Tuning a nanobody against a Hexamita EF-hand protein

The target is an EF-hand domain-containing protein from Hexamita inflata: MGASNSANLDINALERAFKLFDENGNKTICSTEFANTMKELNGYVNPQLTDLCFQLVDLNGSATIDKKEFISFMSKIQSIKSPDIYDLIGCAADVNGDHKINATEIYRVYQCLGRTDIPQPMTVQEFVVKLRKGRIGGKL

The starting nanobody, numbered sequentially along its chain, is: QVQLVESGGALVQPGGSLRLSCAASGFPVEYQTMRWYRQAPGKEREWVAGMNFAGGLSSYEDSVKGRFTISRDDARNTVYLQMNSLKPEDTAVYYCNVWISRNYWGQGTQVTVSS

Predicted structure:
Amino acid sequence: MGASNSANLDINALERAFKLFDENGNKTICSTEFANTMKELNGYVNPQLTDLCFQLVDLNGSATIDKKEFISFMSKIQSIKSPDIYDLIGCAADVNGDHKINATEIYRVYQCLGRTDIPQPMTVQEFVVKLRKGRIGGKL
Amino acid sequence: QVQLVESGGALVQPGGSLRLSCAASGFPVEYQTMRWYRQAPGKEREWVAGMNFAGGLSSYEDSVKGRFTISRDDARNTVYLQMNSLKPEDTAVYYCNVWISRNYWGQGTQVTVSS
Repeated sequence: MGASNSANLDINALERAFKLFDENGNKTICSTEFANTMKELNGYVNPQLTDLCFQLVDLNGSATIDKKEFISFMSKIQSIKSPDIYDLIGCAADVNGDHKINATEIYRVYQCLGRTDIPQPMTVQEFVVKLRKGRIGGKL
Repeated sequence: QVQLVESGGALVQPGGSLRLSCAASGFPVEYQTMRWYRQAPGKEREWVAGMNFAGGLSSYEDSVKGRFTISRDDARNTVYLQMNSLKPEDTAVYYCNVWISRNYWGQGTQVTVSS
């Protein structure tokens, strides 16, 4: 059955989380705010990986994350217990939320991490495993 | 090696049009989010327009909506900013931007809107 049975969407919790990220209250989240909150919630995280995640979540290219983008992103990760930065990157790369990552989505991540491998479509879970093993991105 | 080179900046009269170009090398533009920023004298660099890698979804800063259009030519690996109905307030150095593990910027191209 569904792999996400441990989490239901709680809009109030997501809106409170958005306010945490939106430190200056301007209704958008900049890359600095995103990175600061990720550090507070997950401990120290490689800044390159948090920046990559931010860029993937910024779906319209505005260099900020609006509330709609934030809620969409958070809803994808709510089903994952104790997600790490690689889980977040995998979910953010899955633009349409279908649990698969196409070659374009993978190529962008590979390019940002300095990989030259030819991208092949795979599931989000397969991609995250590859990221976590350090074969993509490593410690940079 | 990632490199961005802007061109097309000029002196134009109010109401005029310009098309800026950003020639990219070291990466295919269709696989990255490409952005235009501008910096007026004495001001901070501000975002103007962006185009997401996935499907080419575009966004614009409020003061340029309906006047500016970001586009790209994947075969030429070039991003454009078409600027119509130019105003003196659009006077700035315009920069092309991409983030690939860090921000990369071009050298900028000067746009001056003056009668």

All structures and effects described here come from computational prediction, not from measurement.

Problem. The starting nanobody is the first template, the design that receives mutations and serves as their comparison. Its CDR1 residue R35 forms a salt bridge with target D58, hydrogen-bonds to target Q55 and the G61 backbone, and rests against G61 and A63. What does R35F do?

Solution. It is predicted to destabilize the complex, so the template stays. No reliable pose emerges. Phenylalanine has neither a charge nor side-chain hydrogen-bond donors, so it probably cannot sustain arginine's polar network.

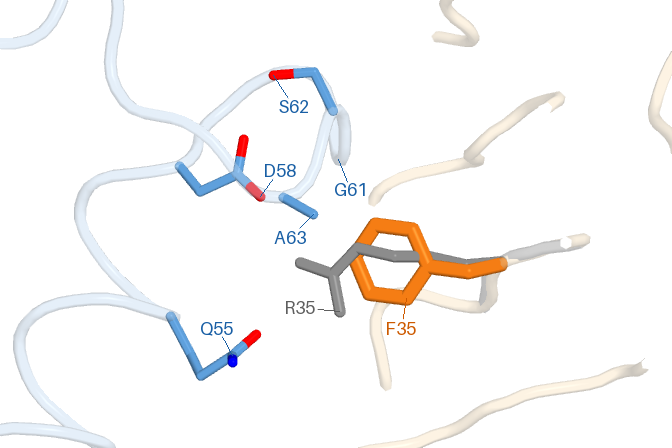
R35F is overlaid on the template's pose near target Q55, D58 and G61, with the old side chain gray, the new one orange and target residues blue. These views use one predicted model apiece and draw its polar contacts as dashes; the text follows the consensus of the predictions, so the two can differ.

Problem. In CDR3, nanobody I100 lies against Q111 and C112 on a target helix. How does the larger side chain of I100W fare?

Solution. A less stable complex is predicted, and isoleucine remains. The tryptophan cannot be placed with confidence; its rigid rings may be too bulky for this spot.

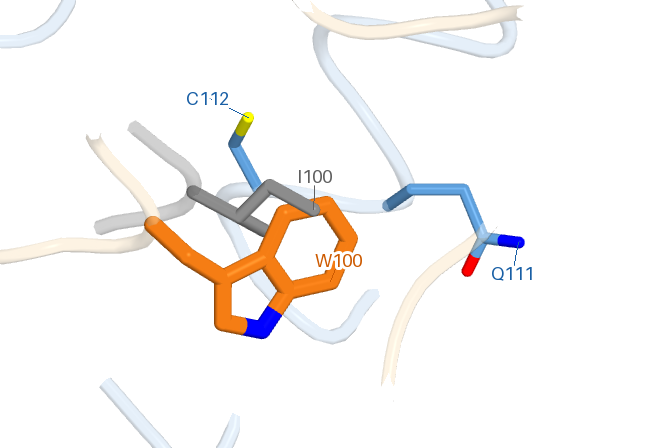
I100W is shown beside target Q111 and C112.

Problem. Y31L+I100L replaces the CDR1 tyrosine that contacts target T104 and Y107, along with the isoleucine on target Q111 and C112. What follows?

Solution. The pair is predicted to destabilize the complex and is dropped. The new contacts are uncertain. Losing the aromatic ring, shifting the branch point at position 100, or both could be responsible.

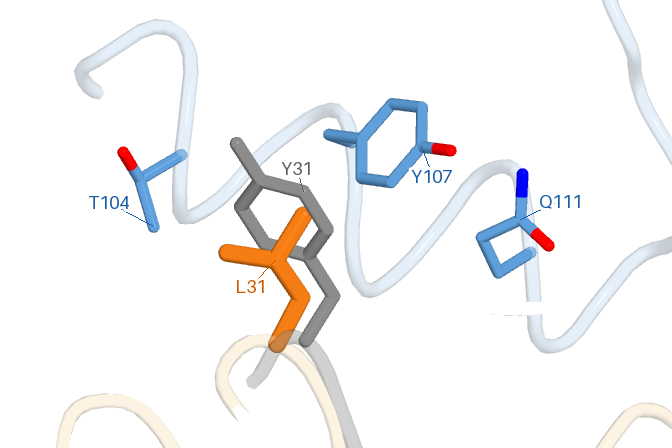
Y31L appears with target T104, Y107 and Q111.

Problem. S101 in CDR3 only grazes target Q48 and C112. What happens when S101G removes its side chain?

Solution. This mutation is predicted to stabilize the complex, and the design becomes the template. G101 just brushes target C112, so the contacts do not explain the gain. Glycine may let the loop adopt a more comfortable backbone shape.

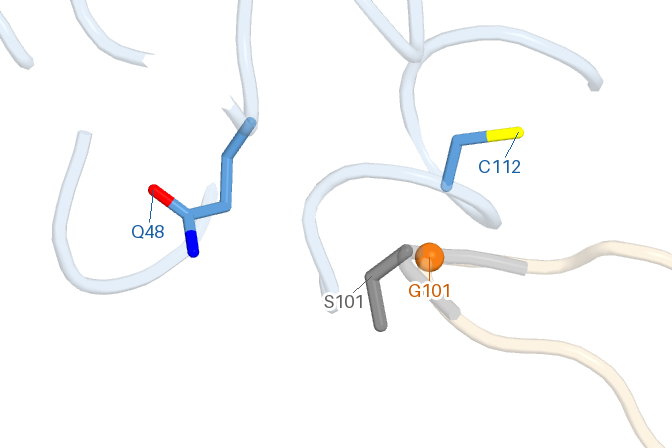
S101G is drawn with target Q48 and C112.

Problem. In CDR1, P28 leans on target Y107, while Y31 meets target T104 and Y107. What is the effect of P28L+Y31L?

Solution. Strong destabilization is predicted, and the template is unchanged. There is no dependable pose. Y31L has now appeared in two unfavorable designs, which suggests that the ring matters, although neither isolates it.

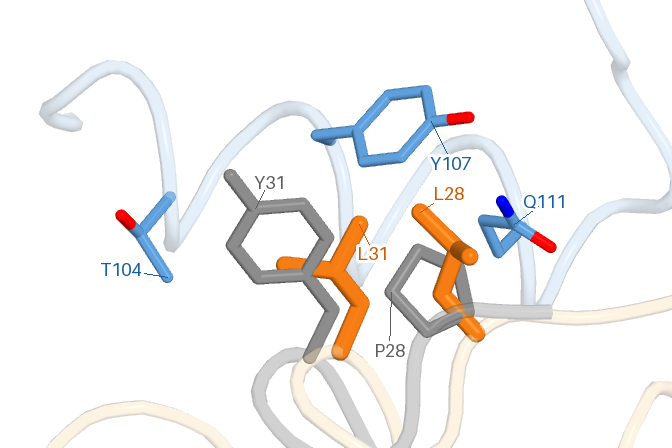
P28L+Y31L is shown near target T104, Y107 and Q111.

Problem. Neither M34 in CDR1 nor G55 in CDR2 makes consistent contact with the target. How does M34V+G55E turn out?

Solution. Together they are predicted to stabilize the complex greatly, and both join the template. V34 still has no regular target partner, and E55 sits near target E105, where like charges should repel. These contacts do not account for the result. A change in how the loops are held is possible, but neither mutation can be credited alone.

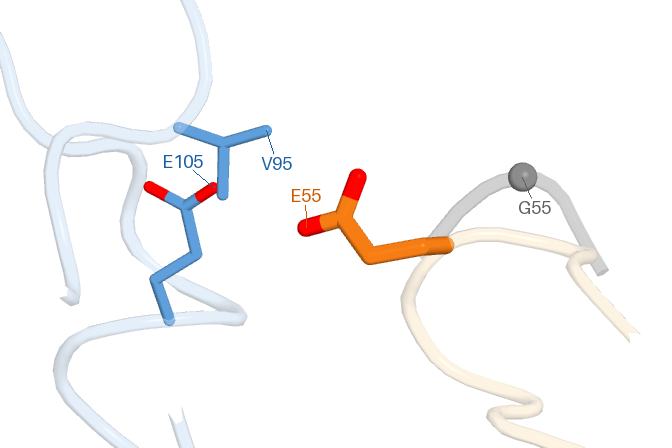
G55E appears beside target V95 and E105.

Problem. N52 in CDR2 touches L59 in a target loop and hydrogen-bonds to its backbone. What comes of N52D, which keeps the shape and adds a charge?

Solution. Predicted stability falls sharply, so N52 stays. The binding geometry is unresolved. Aspartate lacks asparagine's amide donor, which probably costs the backbone bond, and its charge may sit poorly near target D58.

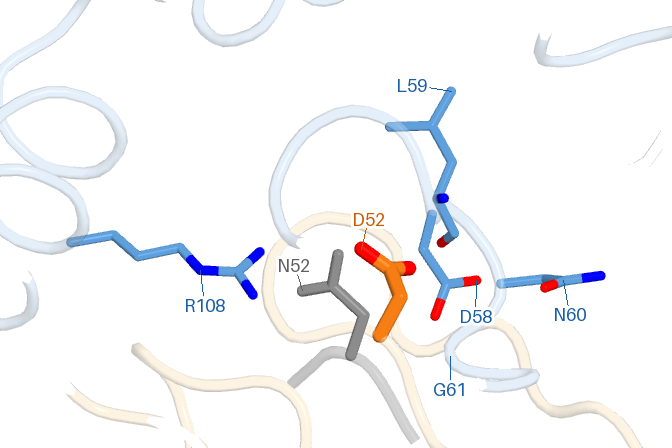
N52D is shown with target D58, L59, N60 and R108.

Problem. N52W+W99N alters that same partner of target L59, plus CDR3 residue W99, which lies across target D51, L52, Q55 and C112. What does exchanging these side chains do?

Solution. The exchange is predicted to destabilize the complex severely and is discarded. Neither new residue has a trustworthy position. Tryptophan may crowd the target loop, while asparagine probably covers too little of the helical surface; their shares cannot be separated.

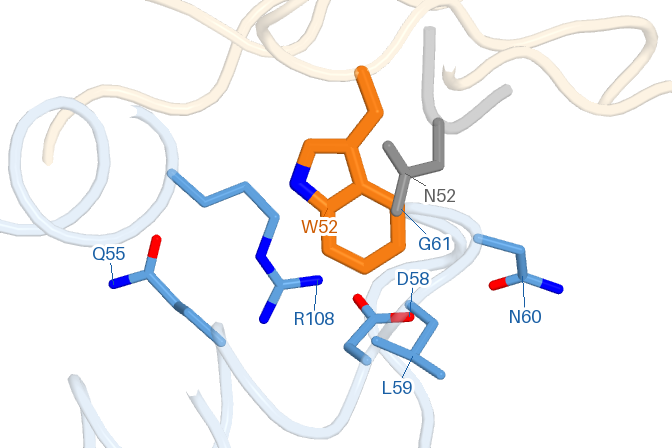
N52W is drawn among target Q55, D58, L59, N60 and R108.

Problem. In the current template, S58 in CDR2 skims target N60, and G101 lightly touches target Q48 and C112. What about S58D+G101P?

Solution. The computed complex is much less stable, and neither mutation is kept. With the pose uncertain, one plausible cause is that proline restricts a backbone that benefits from glycine's freedom. The added negative charge could also contribute.

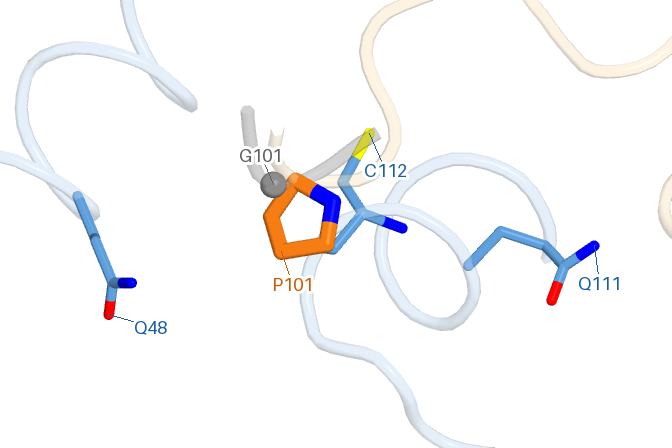
G101P appears with target Q48, Q111 and C112.

Problem. In CDR2, L57 rests on target L59 and N60. Nanobody S59 contacts target N60, pairs with it backbone to backbone, and also hydrogen-bonds to the backbones of target N60 and S62. How does L57F+S59E fare?

Solution. It is predicted to destabilize the complex markedly, leaving the template as it is. No clear arrangement is found. Glutamate is probably unable to replace serine's short hydroxyl against the loop, and phenylalanine may fit less well than leucine.

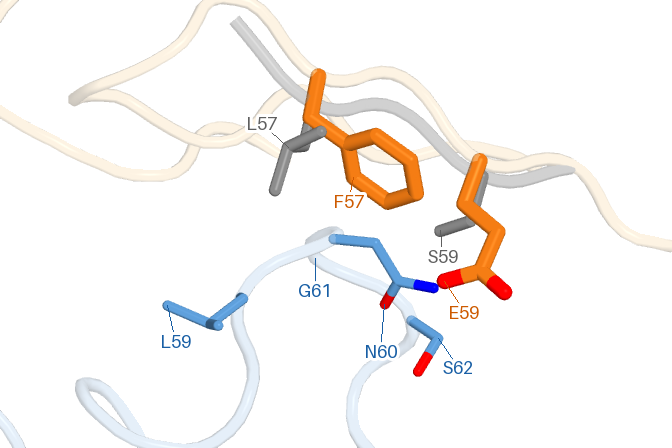
L57F+S59E is overlaid on the template's pose beside target L59, N60, G61 and S62.

Problem. R35N puts a small polar residue where the nanobody's arginine reaches target Q55, D58, G61 and A63. What is the result?

Solution. A large loss of stability is predicted, and arginine is retained. The new contacts cannot be assigned. As both phenylalanine and asparagine fall short, the site likely needs arginine's combination of reach, charge and donors.

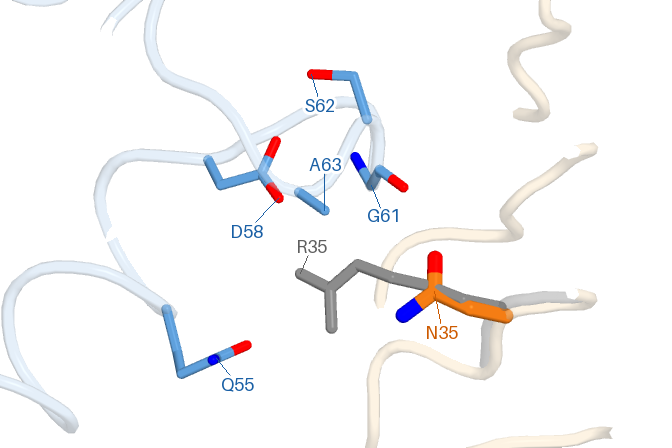
R35N is superimposed on the template's pose near target Q55, D58, G61 and A63.

Problem. R35W+S59G changes both the nanobody's salt bridge partner for target D58 and the serine bonded to target N60 and S62. How does the complex respond?

Solution. It is predicted to be heavily destabilized, so this design is set aside. Its pose is unreliable. Removing polar side-chain bonds at two points along one target loop is a likely cause, though the cost of each is unknown.

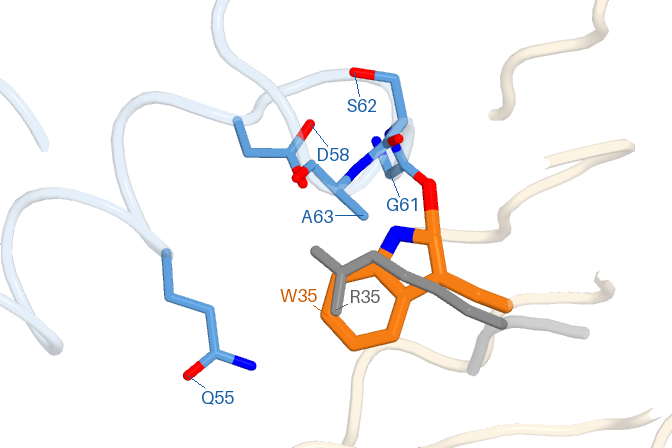
R35W is shown with target Q55, D58, G61 and S62.

Problem. Nanobody E55 lies near the similarly charged target E105, and nanobody I100 now contacts target Q111. What does E55F+I100R do?

Solution. The combination is predicted to destabilize the complex substantially and is not adopted. Neither side chain can be located reliably. Arginine at position 100 may outweigh any relief of repulsion, or E55 may help in a way its contacts do not reveal.

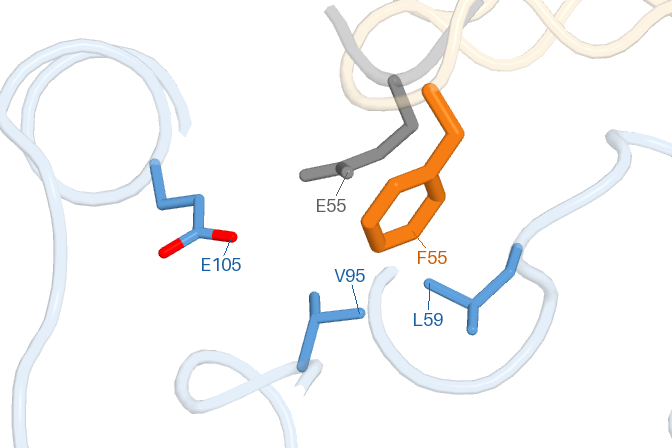
E55F is laid over the template's pose near target L59, V95 and E105.

Problem. P28L now comes alone, replacing the CDR1 proline that sits against target Y107 while nanobody Y31 stays in place. What happens?

Solution. The mutation is predicted to stabilize the complex and enters the template. L28 keeps the Y107 contact, and its backbone hydrogen-bonds to target Q111, plausibly because leucine has the backbone NH that proline lacks. Nanobody Q32 gains a hydrogen bond to the backbone of target R108, and nanobody N52 also bonds to R108, while I100 loses its contact with target Q111. This points further toward Y31L as the trouble in P28L+Y31L, although the template has changed in between.

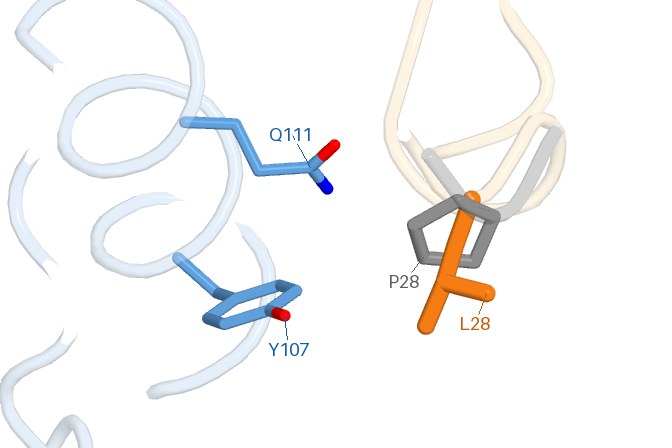
P28L is drawn beside target Y107 and Q111.

Problem. F27 in CDR1 makes only glancing contact with target Q111. What is the effect of F27R?

Solution. The prediction is a much less stable complex, so F27 is kept. R27 still only grazes Q111, but the hydrogen bond between nanobody N52 and target R108 disappears. The local contacts explain little; phenylalanine may support the shape of CDR1 from within.

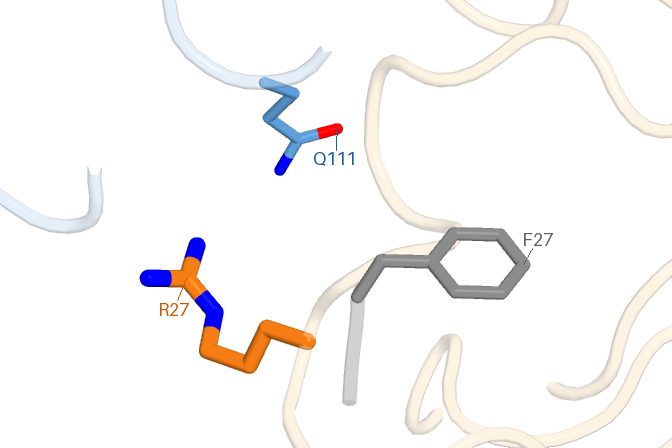
F27R appears next to target Q111.

The best design carries P28L+M34V+G55E+S101G. Its complex is predicted to be far more stable than the starting one, with a confidently modelled interface. Its sequence is: QVQLVESGGALVQPGGSLRLSCAASGFLVEYQTVRWYRQAPGKEREWVAGMNFAEGLSSYEDSVKGRFTISRDDARNTVYLQMNSLKPEDTAVYYCNVWIGRNYWGQGTQVTVSS

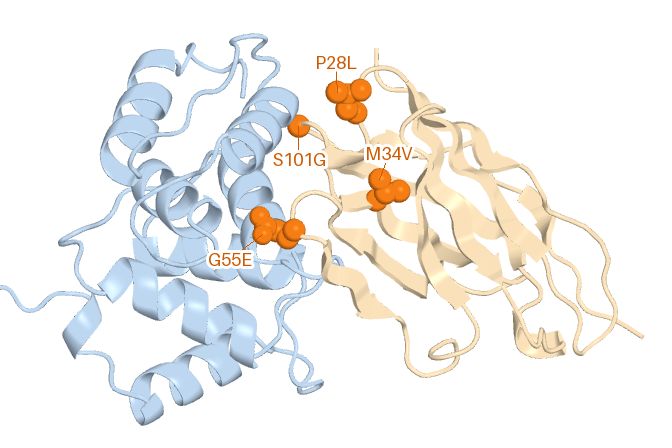
The whole final complex shows the target in pale blue and the nanobody in pale orange, with side chains that differ from the start as orange spheres.

The predictions favor a binder that meets the target loop from D58 to A63 with well-placed polar groups. On the nanobody, this means arginine at 35 for target D58, Q55 and G61, asparagine at 52 to bridge the target's L59 backbone and R108, and a small hydroxyl at 59 for the backbones of target N60 and S62. Nanobody L57 and framework residue W47 add packing along this loop, with W47 also bonding to the target's G61 backbone.

Against the target helices, the favored design places aromatic and aliphatic side chains: W99 on target D51, L52, Q55 and C112, Y31 on target T104 and Y107, and L28 on Y107 with its backbone free to bond to Q111. Nanobody Q32 and T33 supply hydrogen bonds to target R108. Glycine suits position 101, whose backbone bonds to target Q48 in the final model. Nanobody V34 and E55 are supported only as a pair.

The predictions argue against replacing the nanobody's R35, making position 52 acidic, putting tryptophan at 100, or exchanging F27 for arginine despite its slight contact. With less certainty, because the mutations come in pairs, they also discourage removing the rings at 31 and 99, replacing the serine at 59, and stiffening position 101 with proline.